# Reshaping a nanobody against a Listeria DUF1433 protein

The target is a DUF1433 domain-containing protein from Listeria floridensis, and the sequence used may cover just one domain. The binding site spans several strands, with neighbouring loops and helices.

Target sequence: MKNQEKELIQEQKPRIEKFLNYNFNNIKSISLTNTYTNPTGVVHIEGYINDDKKLWIDAAVSGKNGVEVVNVTNYIDDHYVKPQYRYKFKNVTDIETEEKAKKKESSSTTTPKKRTFSSRYLR

Starting nanobody: QVQLQESGGGLVQAGGSLRLSCAASGSTLSNAAVDWDRQAPGKQRELVATIFRGGSTDYADSVKGRFTISRDNAKNTVYLQMNSLKPEDTAVYYCNAFIFDSGGRLNDYWGQGTQVTVSS

Residues are numbered sequentially along each chain, without an antibody numbering scheme. All structures and binding changes here are computed predictions, unconfirmed by measurement.

At the start, the nanobody's CDR2 lies against target Tyr36, Glu46 and Trp56, while CDR3 reaches from Trp56 to the stretch around target Asn71 to Asn74. Residues from CDR1, CDR3 and the framework meet target Lys54. Every substitution below is in the nanobody, and each mutant is built from the best design so far.

## CDR2 and the target's strands

The first mutant is Arg53His + Gly54Asp. Binder Arg53 rests on target Tyr36 and forms salt bridges with target Glu46 and Asp58, while Gly54 only grazes Tyr36. Per the model, the pair probably lowers affinity, and the starting design stays. The mutant has no reliable docked position. Trading a positive charge for a negative one near acidic target residues may be unfavorable, but the two substitutions cannot be judged separately.

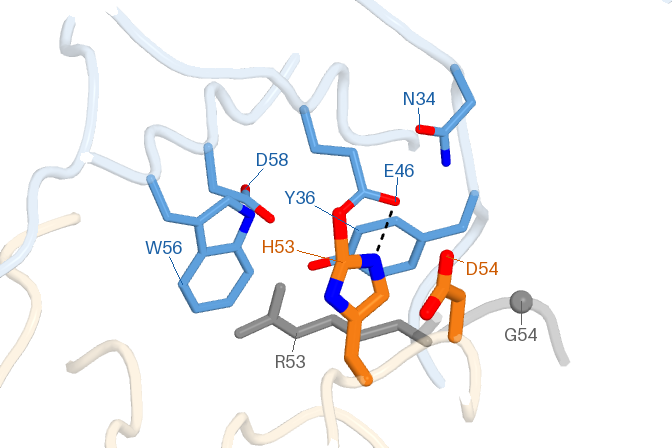
Arg53His + Gly54Asp near target Tyr36, Glu46 and Asp58, with old side chains in gray, new ones in orange and target residues in blue. Each close-up shows one of several predicted models, with close polar atoms joined by dashes; the text goes by what most predictions agree on, which may be fewer bonds.

Gly54Asn changes only the glycine beside target Tyr36. Assessed against the target, it shows a predicted gain in affinity and is carried forward. The asparagine hydrogen-bonds to target Glu5 and lies against target Asn34. A small neutral amide plausibly suits this polar spot because it can donate a hydrogen bond to an acid without bringing a charge of its own.

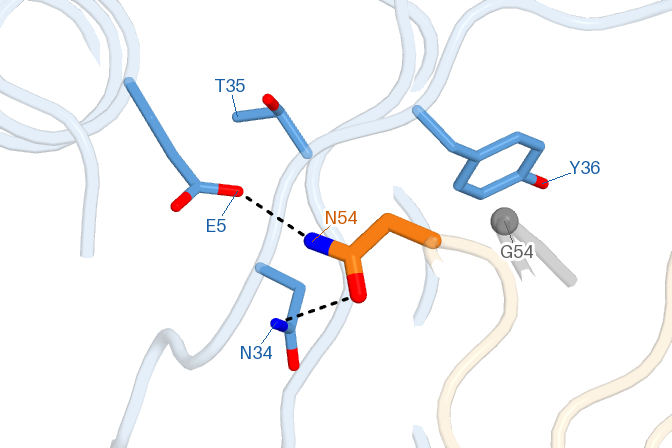
Gly54Asn with target Glu5, Asn34, Thr35 and Tyr36.

## Around target Lys54 and Trp56

Asp35Gly removes a CDR1 side chain that forms a salt bridge with target Lys54. Set against the best design so far, its predicted binding is far inferior, and it is dropped. The model cannot place this mutant with confidence. Binder Asp35 and Asp37 both pair with the lysine, and one carboxylate apparently cannot do the work alone.

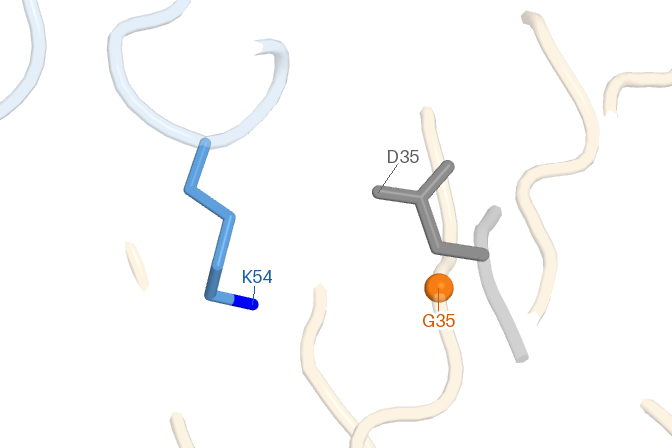
Asp35Gly beside target Lys54.

Phe98Tyr adds a hydroxyl to a CDR3 ring that contacts target Lys54, Trp56 and Thr73. All told, this mutant is predicted to bind more strongly, and it becomes the best design so far. Tyrosine keeps the packing on Trp56 and Thr73 and adds a hydrogen bond to Lys54, although binder Arg53 loses a backbone hydrogen bond to target Glu46. The likely benefit is a new polar link that leaves the aromatic surface intact.

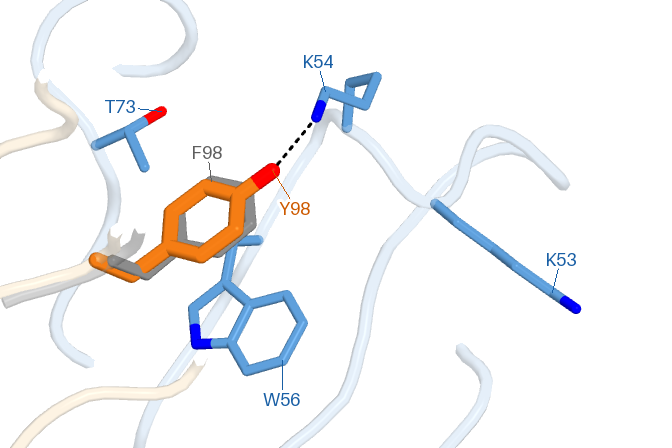
Phe98Tyr among target Lys53, Lys54, Trp56 and Thr73.

Binder Asn96 also hydrogen-bonds to target Lys54. Once Asn96Tyr is made, the modelled interaction is severely undermined, so asparagine stays. No trustworthy complex emerges. A large ring probably cannot fit among the side chains already gathered around the lysine.

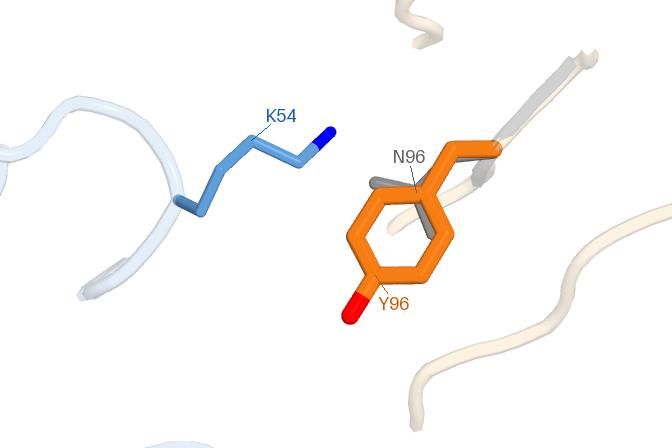
Asn96Tyr, overlaid on the earlier design's pose, with target Lys54.

Ala33Lys + Arg53Gly alters CDR1 and CDR2 together. Binder Ala33 touches target Trp56, and Arg53 still contacts target Tyr36 and pairs with target Glu46 and Asp58. Per the model, the combination probably boosts affinity by a large margin, and both substitutions are kept.

Lys33 lies along Trp56 and hydrogen-bonds to the backbone of target Lys53, while Gly53 bonds to Glu46 through its own backbone. Binder Asn31 and Asn54 now pack against Tyr36, and Asn54 makes its bond to target Glu5, though Tyr98 loses a hydrogen bond to target Lys54. The lysine may add useful reach, and removing the arginine may let the loops settle closer. Neither can claim the gain alone, but the arginine's salt bridges are evidently dispensable in this combination.

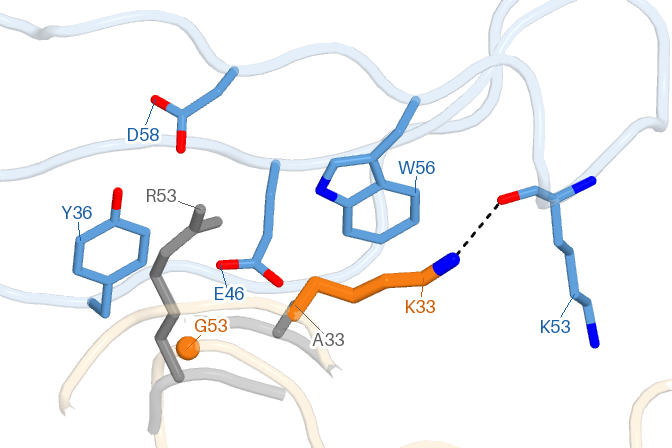
Ala33Lys + Arg53Gly with target Tyr36, Glu46, Lys53, Trp56 and Asp58.

## CDR3 and the flanking contacts

In Phe100Tyr + Asn107Phe, the original phenylalanine sits against target His44, Asp58 and Asn71, and the asparagine hydrogen-bonds to target Asn74. This mutant shows a computed loss in affinity and is set aside. Tyr100 gains a hydrogen bond to Asp58 but leaves His44, Phe107 merely rests on Asn74, and binder Leu106 loses touch with target Ile57. Either substitution could be responsible, and an added hydrogen bond does not guarantee a better interface.

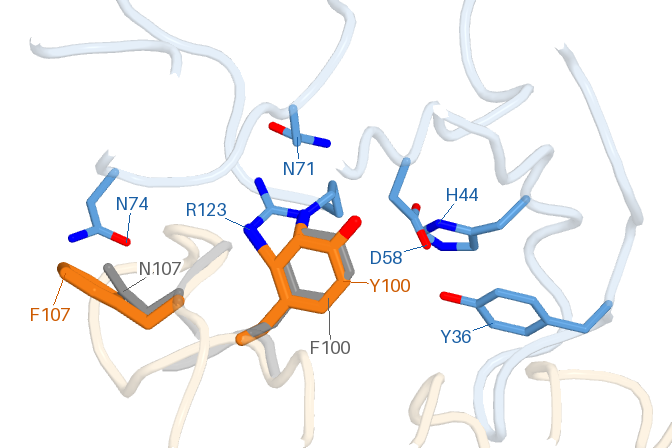
Phe100Tyr + Asn107Phe near target His44, Asp58, Asn71 and Asn74.

Asn107His changes only the binder residue bonded to target Asn74. Its predicted binding is essentially indistinguishable from that of the best design so far, which is retained. Histidine makes the hydrogen bond too, so its ring nitrogens seem an adequate replacement for the amide.

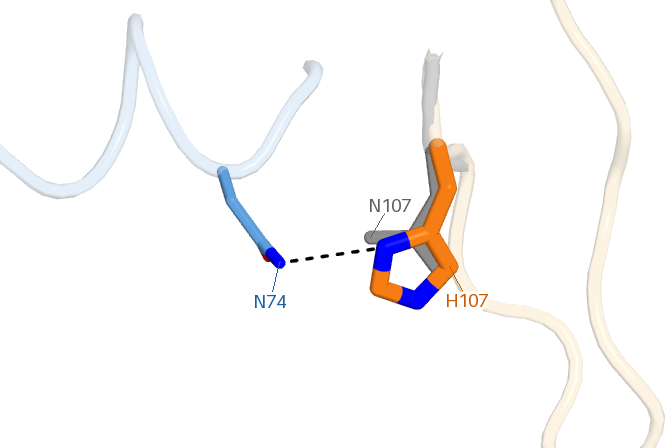
Asn107His beside target Asn74.

Asp35Leu + Asn54Thr involves two separate patches. Binder Asp35 pairs with target Lys54, while Asn54 hydrogen-bonds to target Glu5 and the Thr35 backbone and contacts target Asn34 and Tyr36. All told, the mutant is expected to bind far more weakly, and it is discarded. Its position on the target is uncertain. Leucine cannot balance the lysine's charge, which could suffice given the Asp35Gly result, so the threonine's share is unknown.

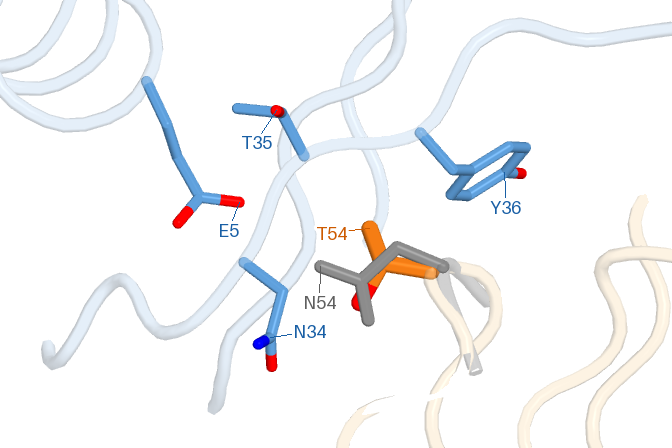
Asn54Thr, overlaid on the earlier design's pose, with target Glu5, Asn34, Thr35 and Tyr36.

Binder Leu106 nestles against target Trp56, Ile57, Asn71, Val72 and Thr73. Once Leu106Lys is made, the predicted interaction is greatly weakened, and leucine remains. The model finds no convincing binding arrangement. Placing a charged amine in this partly hydrophobic patch would probably cost both its hydration and the leucine's close fit.

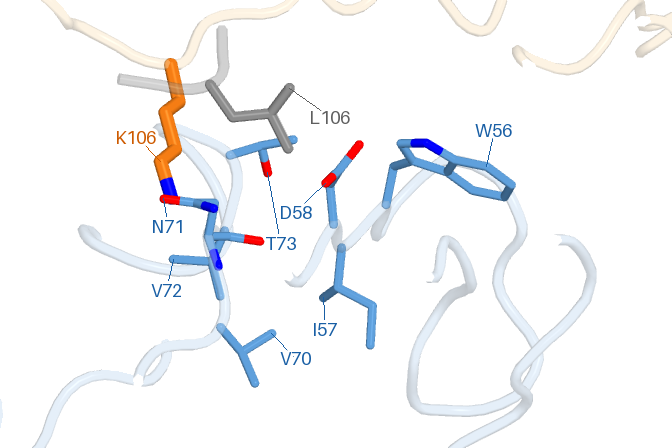
Leu106Lys, overlaid on the earlier design's pose, among target Trp56, Ile57, Asn71, Val72 and Thr73.

Asp108Ser replaces a CDR3 residue that only brushes target Thr73. Per the model, it probably leaves affinity about the same, and it is not adopted. Serine makes no lasting contact with the target, suggesting that this position and its charge contribute little.

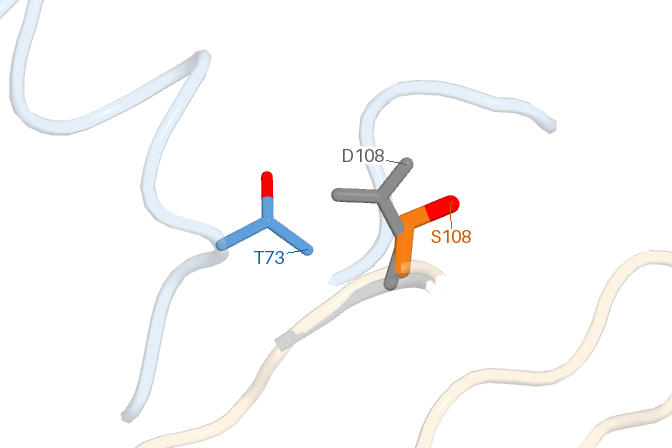
Asp108Ser near target Thr73.

Gly104Leu adds bulk where the binder just skims target Asn71. The computed result is no appreciable change in affinity, so glycine stays. Leucine hardly reaches Asn71 either, and a hydrophobic side chain presumably offers little without a surface to cover.

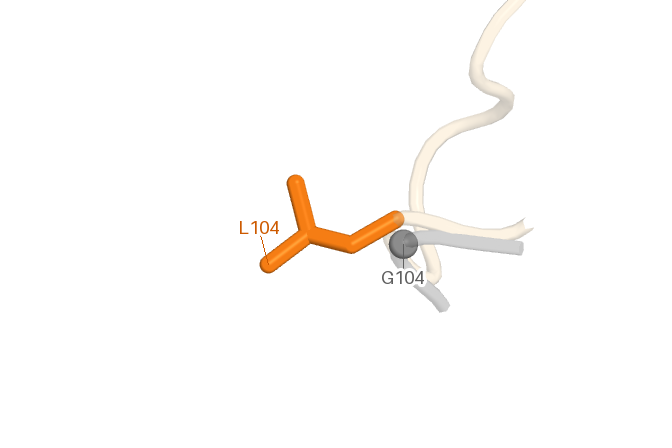
Gly104Leu, with no target residue close enough to be drawn.

## The Lys54 patch and the edges of the site

Tyr98Gln exchanges a ring that now packs against target Lys54, Trp56 and Thr73 and hydrogen-bonds to the Lys54 backbone. Compared with the best design so far, its modelled binding is inferior, and tyrosine is kept. Glutamine holds only the Trp56 contact, although binder Asp108 gains a backbone hydrogen bond to target Asn74. Polarity alone seems unable to replace the ring's broad surface.

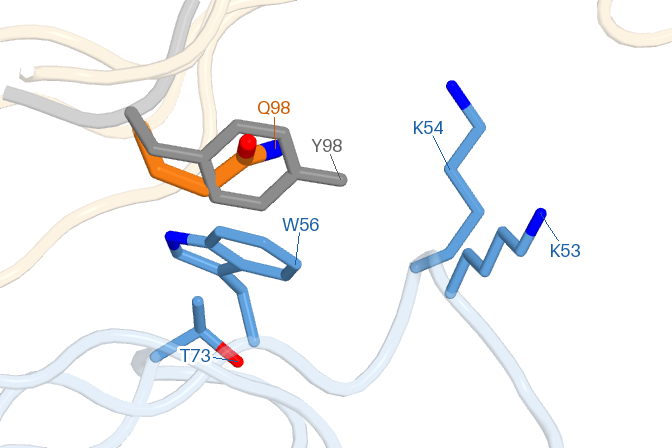
Tyr98Gln with target Lys53, Lys54, Trp56 and Thr73.

Asn96Asp puts a charge on the binder residue that hydrogen-bonds to target Lys54. All told, the mutant is predicted to bind much as before, and it is not taken forward. The hydrogen bond becomes a salt bridge, while binder Trp110 loses contact with the lysine. With two aspartates already present, a third may have little to add.

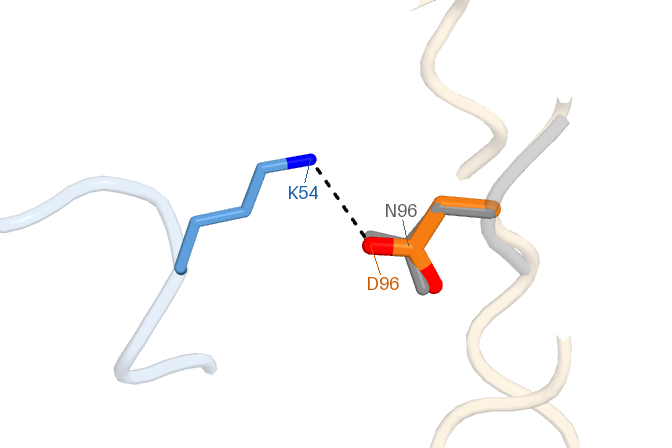
Asn96Asp beside target Lys54.

Asn96Gly + Phe100Ala trims both that asparagine and the ring lying on target His44, Asp58 and Asn71. With these changes, the modelled interaction is sharply undermined, and the pair is rejected. Gly96 has no stable target contact, and Ala100 scarcely reaches Asn71. Contacts shift elsewhere too: binder Leu106 gains some with target Asp58 and Val72, while Asn54 loses its bond to target Glu5. Removing two interface side chains probably explains the drop, though their shares cannot be separated.

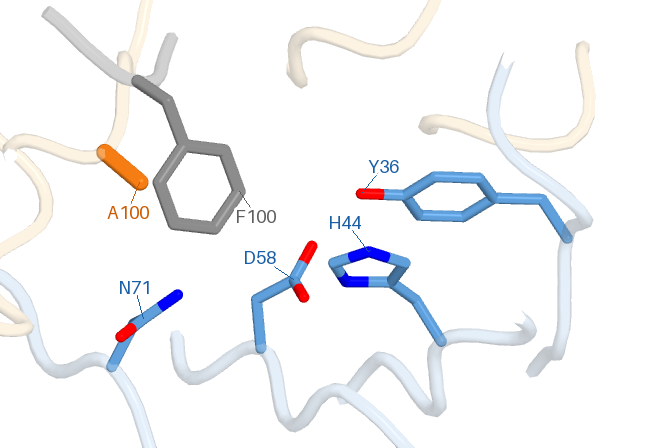
Phe100Ala near target Tyr36, His44, Asp58 and Asn71.

Gly104Tyr + Asn107Arg enlarges the binder residues that skim target Asn71 and hydrogen-bond to target Asn74, respectively. Per the model, affinity is probably little altered, and the best design so far stands. Tyr104 stays at the fringe, Arg107 only brushes Asn74, and binder Trp110 comes away from target Lys54. The hydrogen bond at 107 therefore looks expendable, at least in this pairing.

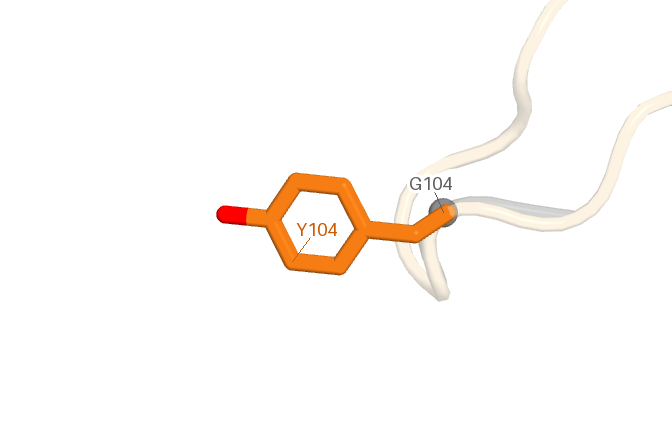
Gly104Tyr, with no target residue near enough to be shown.

Tyr98Leu + Gly104Leu replaces the ring on target Lys54, Trp56 and Thr73 along with the glycine near target Asn71. The prediction is a loss in affinity, and neither substitution is kept. Leu98 still touches Trp56 and Thr73 but no longer engages Lys54, and Leu104 remains peripheral. Binder Leu47, Asn54 and Leu106 also each lose a contact. Since Gly104Leu alone made little difference, losing the tyrosine is the likely cause.

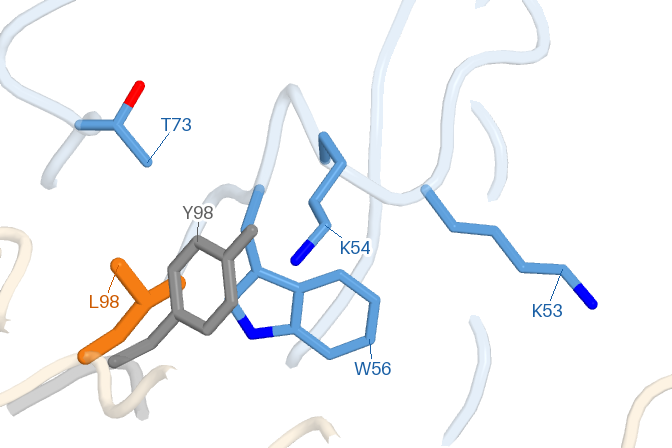
Tyr98Leu with target Lys53, Lys54, Trp56 and Thr73.

Asn54Trp exchanges the CDR2 amide that bonds to target Glu5 and the Thr35 backbone and lies against target Asn34 and Tyr36. Beside the best design so far, its predicted binding is far inferior, and asparagine stays. No dependable pose is found. The indole is probably too bulky here and unable to reproduce the amide's hydrogen bonds.

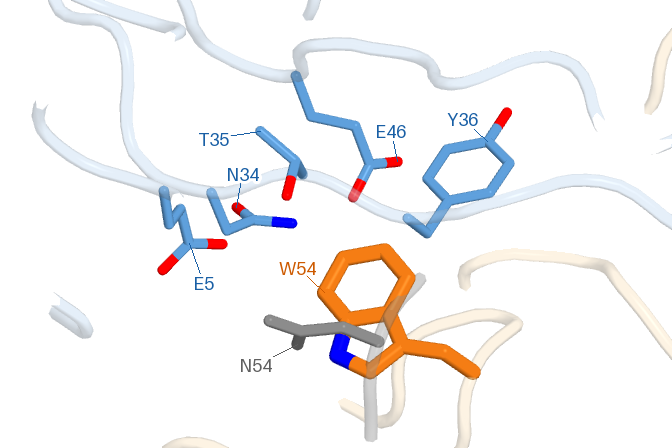
Asn54Trp near target Glu5, Asn34, Thr35, Tyr36 and Glu46.

## The interface as a whole

The best design overall carries Ala33Lys + Arg53Gly + Gly54Asn + Phe98Tyr. It is predicted to bind far better than the starting nanobody, and its interface is modelled with confidence.

Final nanobody: QVQLQESGGGLVQAGGSLRLSCAASGSTLSNAKVDWDRQAPGKQRELVATIFGNGSTDYADSVKGRFTISRDNAKNTVYLQMNSLKPEDTAVYYCNAYIFDSGGRLNDYWGQGTQVTVSS

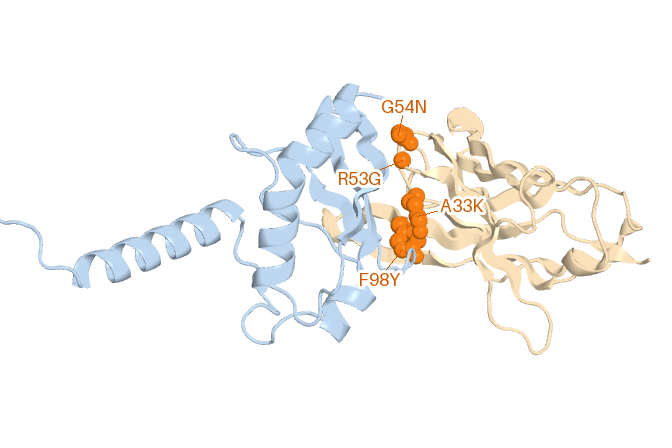
The final complex, with the target in pale blue, the binder in pale orange and side chains that differ from the start as orange spheres.

The predictions favor a binder that surrounds target Lys54 with compact polar partners: aspartate at binder position 35, alongside the untested Asp37, and asparagine or aspartate at 96. Around target Trp56, they favor tyrosine at 98, which combines packing with a hydrogen bond, and hydrophobic leucine at 106. Phenylalanine at 100 is worth keeping, although it is only ever changed in pairs. Asparagine is the preferred residue at 54, facing target Glu5 and Asn34 to Tyr36, while lysine at 33 and glycine at 53 are supported as a combination.

Binder positions 104, 107 and 108 tolerate some change without a predicted gain. The models argue against removing the acid at 35, placing a bulky ring at 54 or 96, giving up the aromatic ring at 98, or putting a positive charge at 106.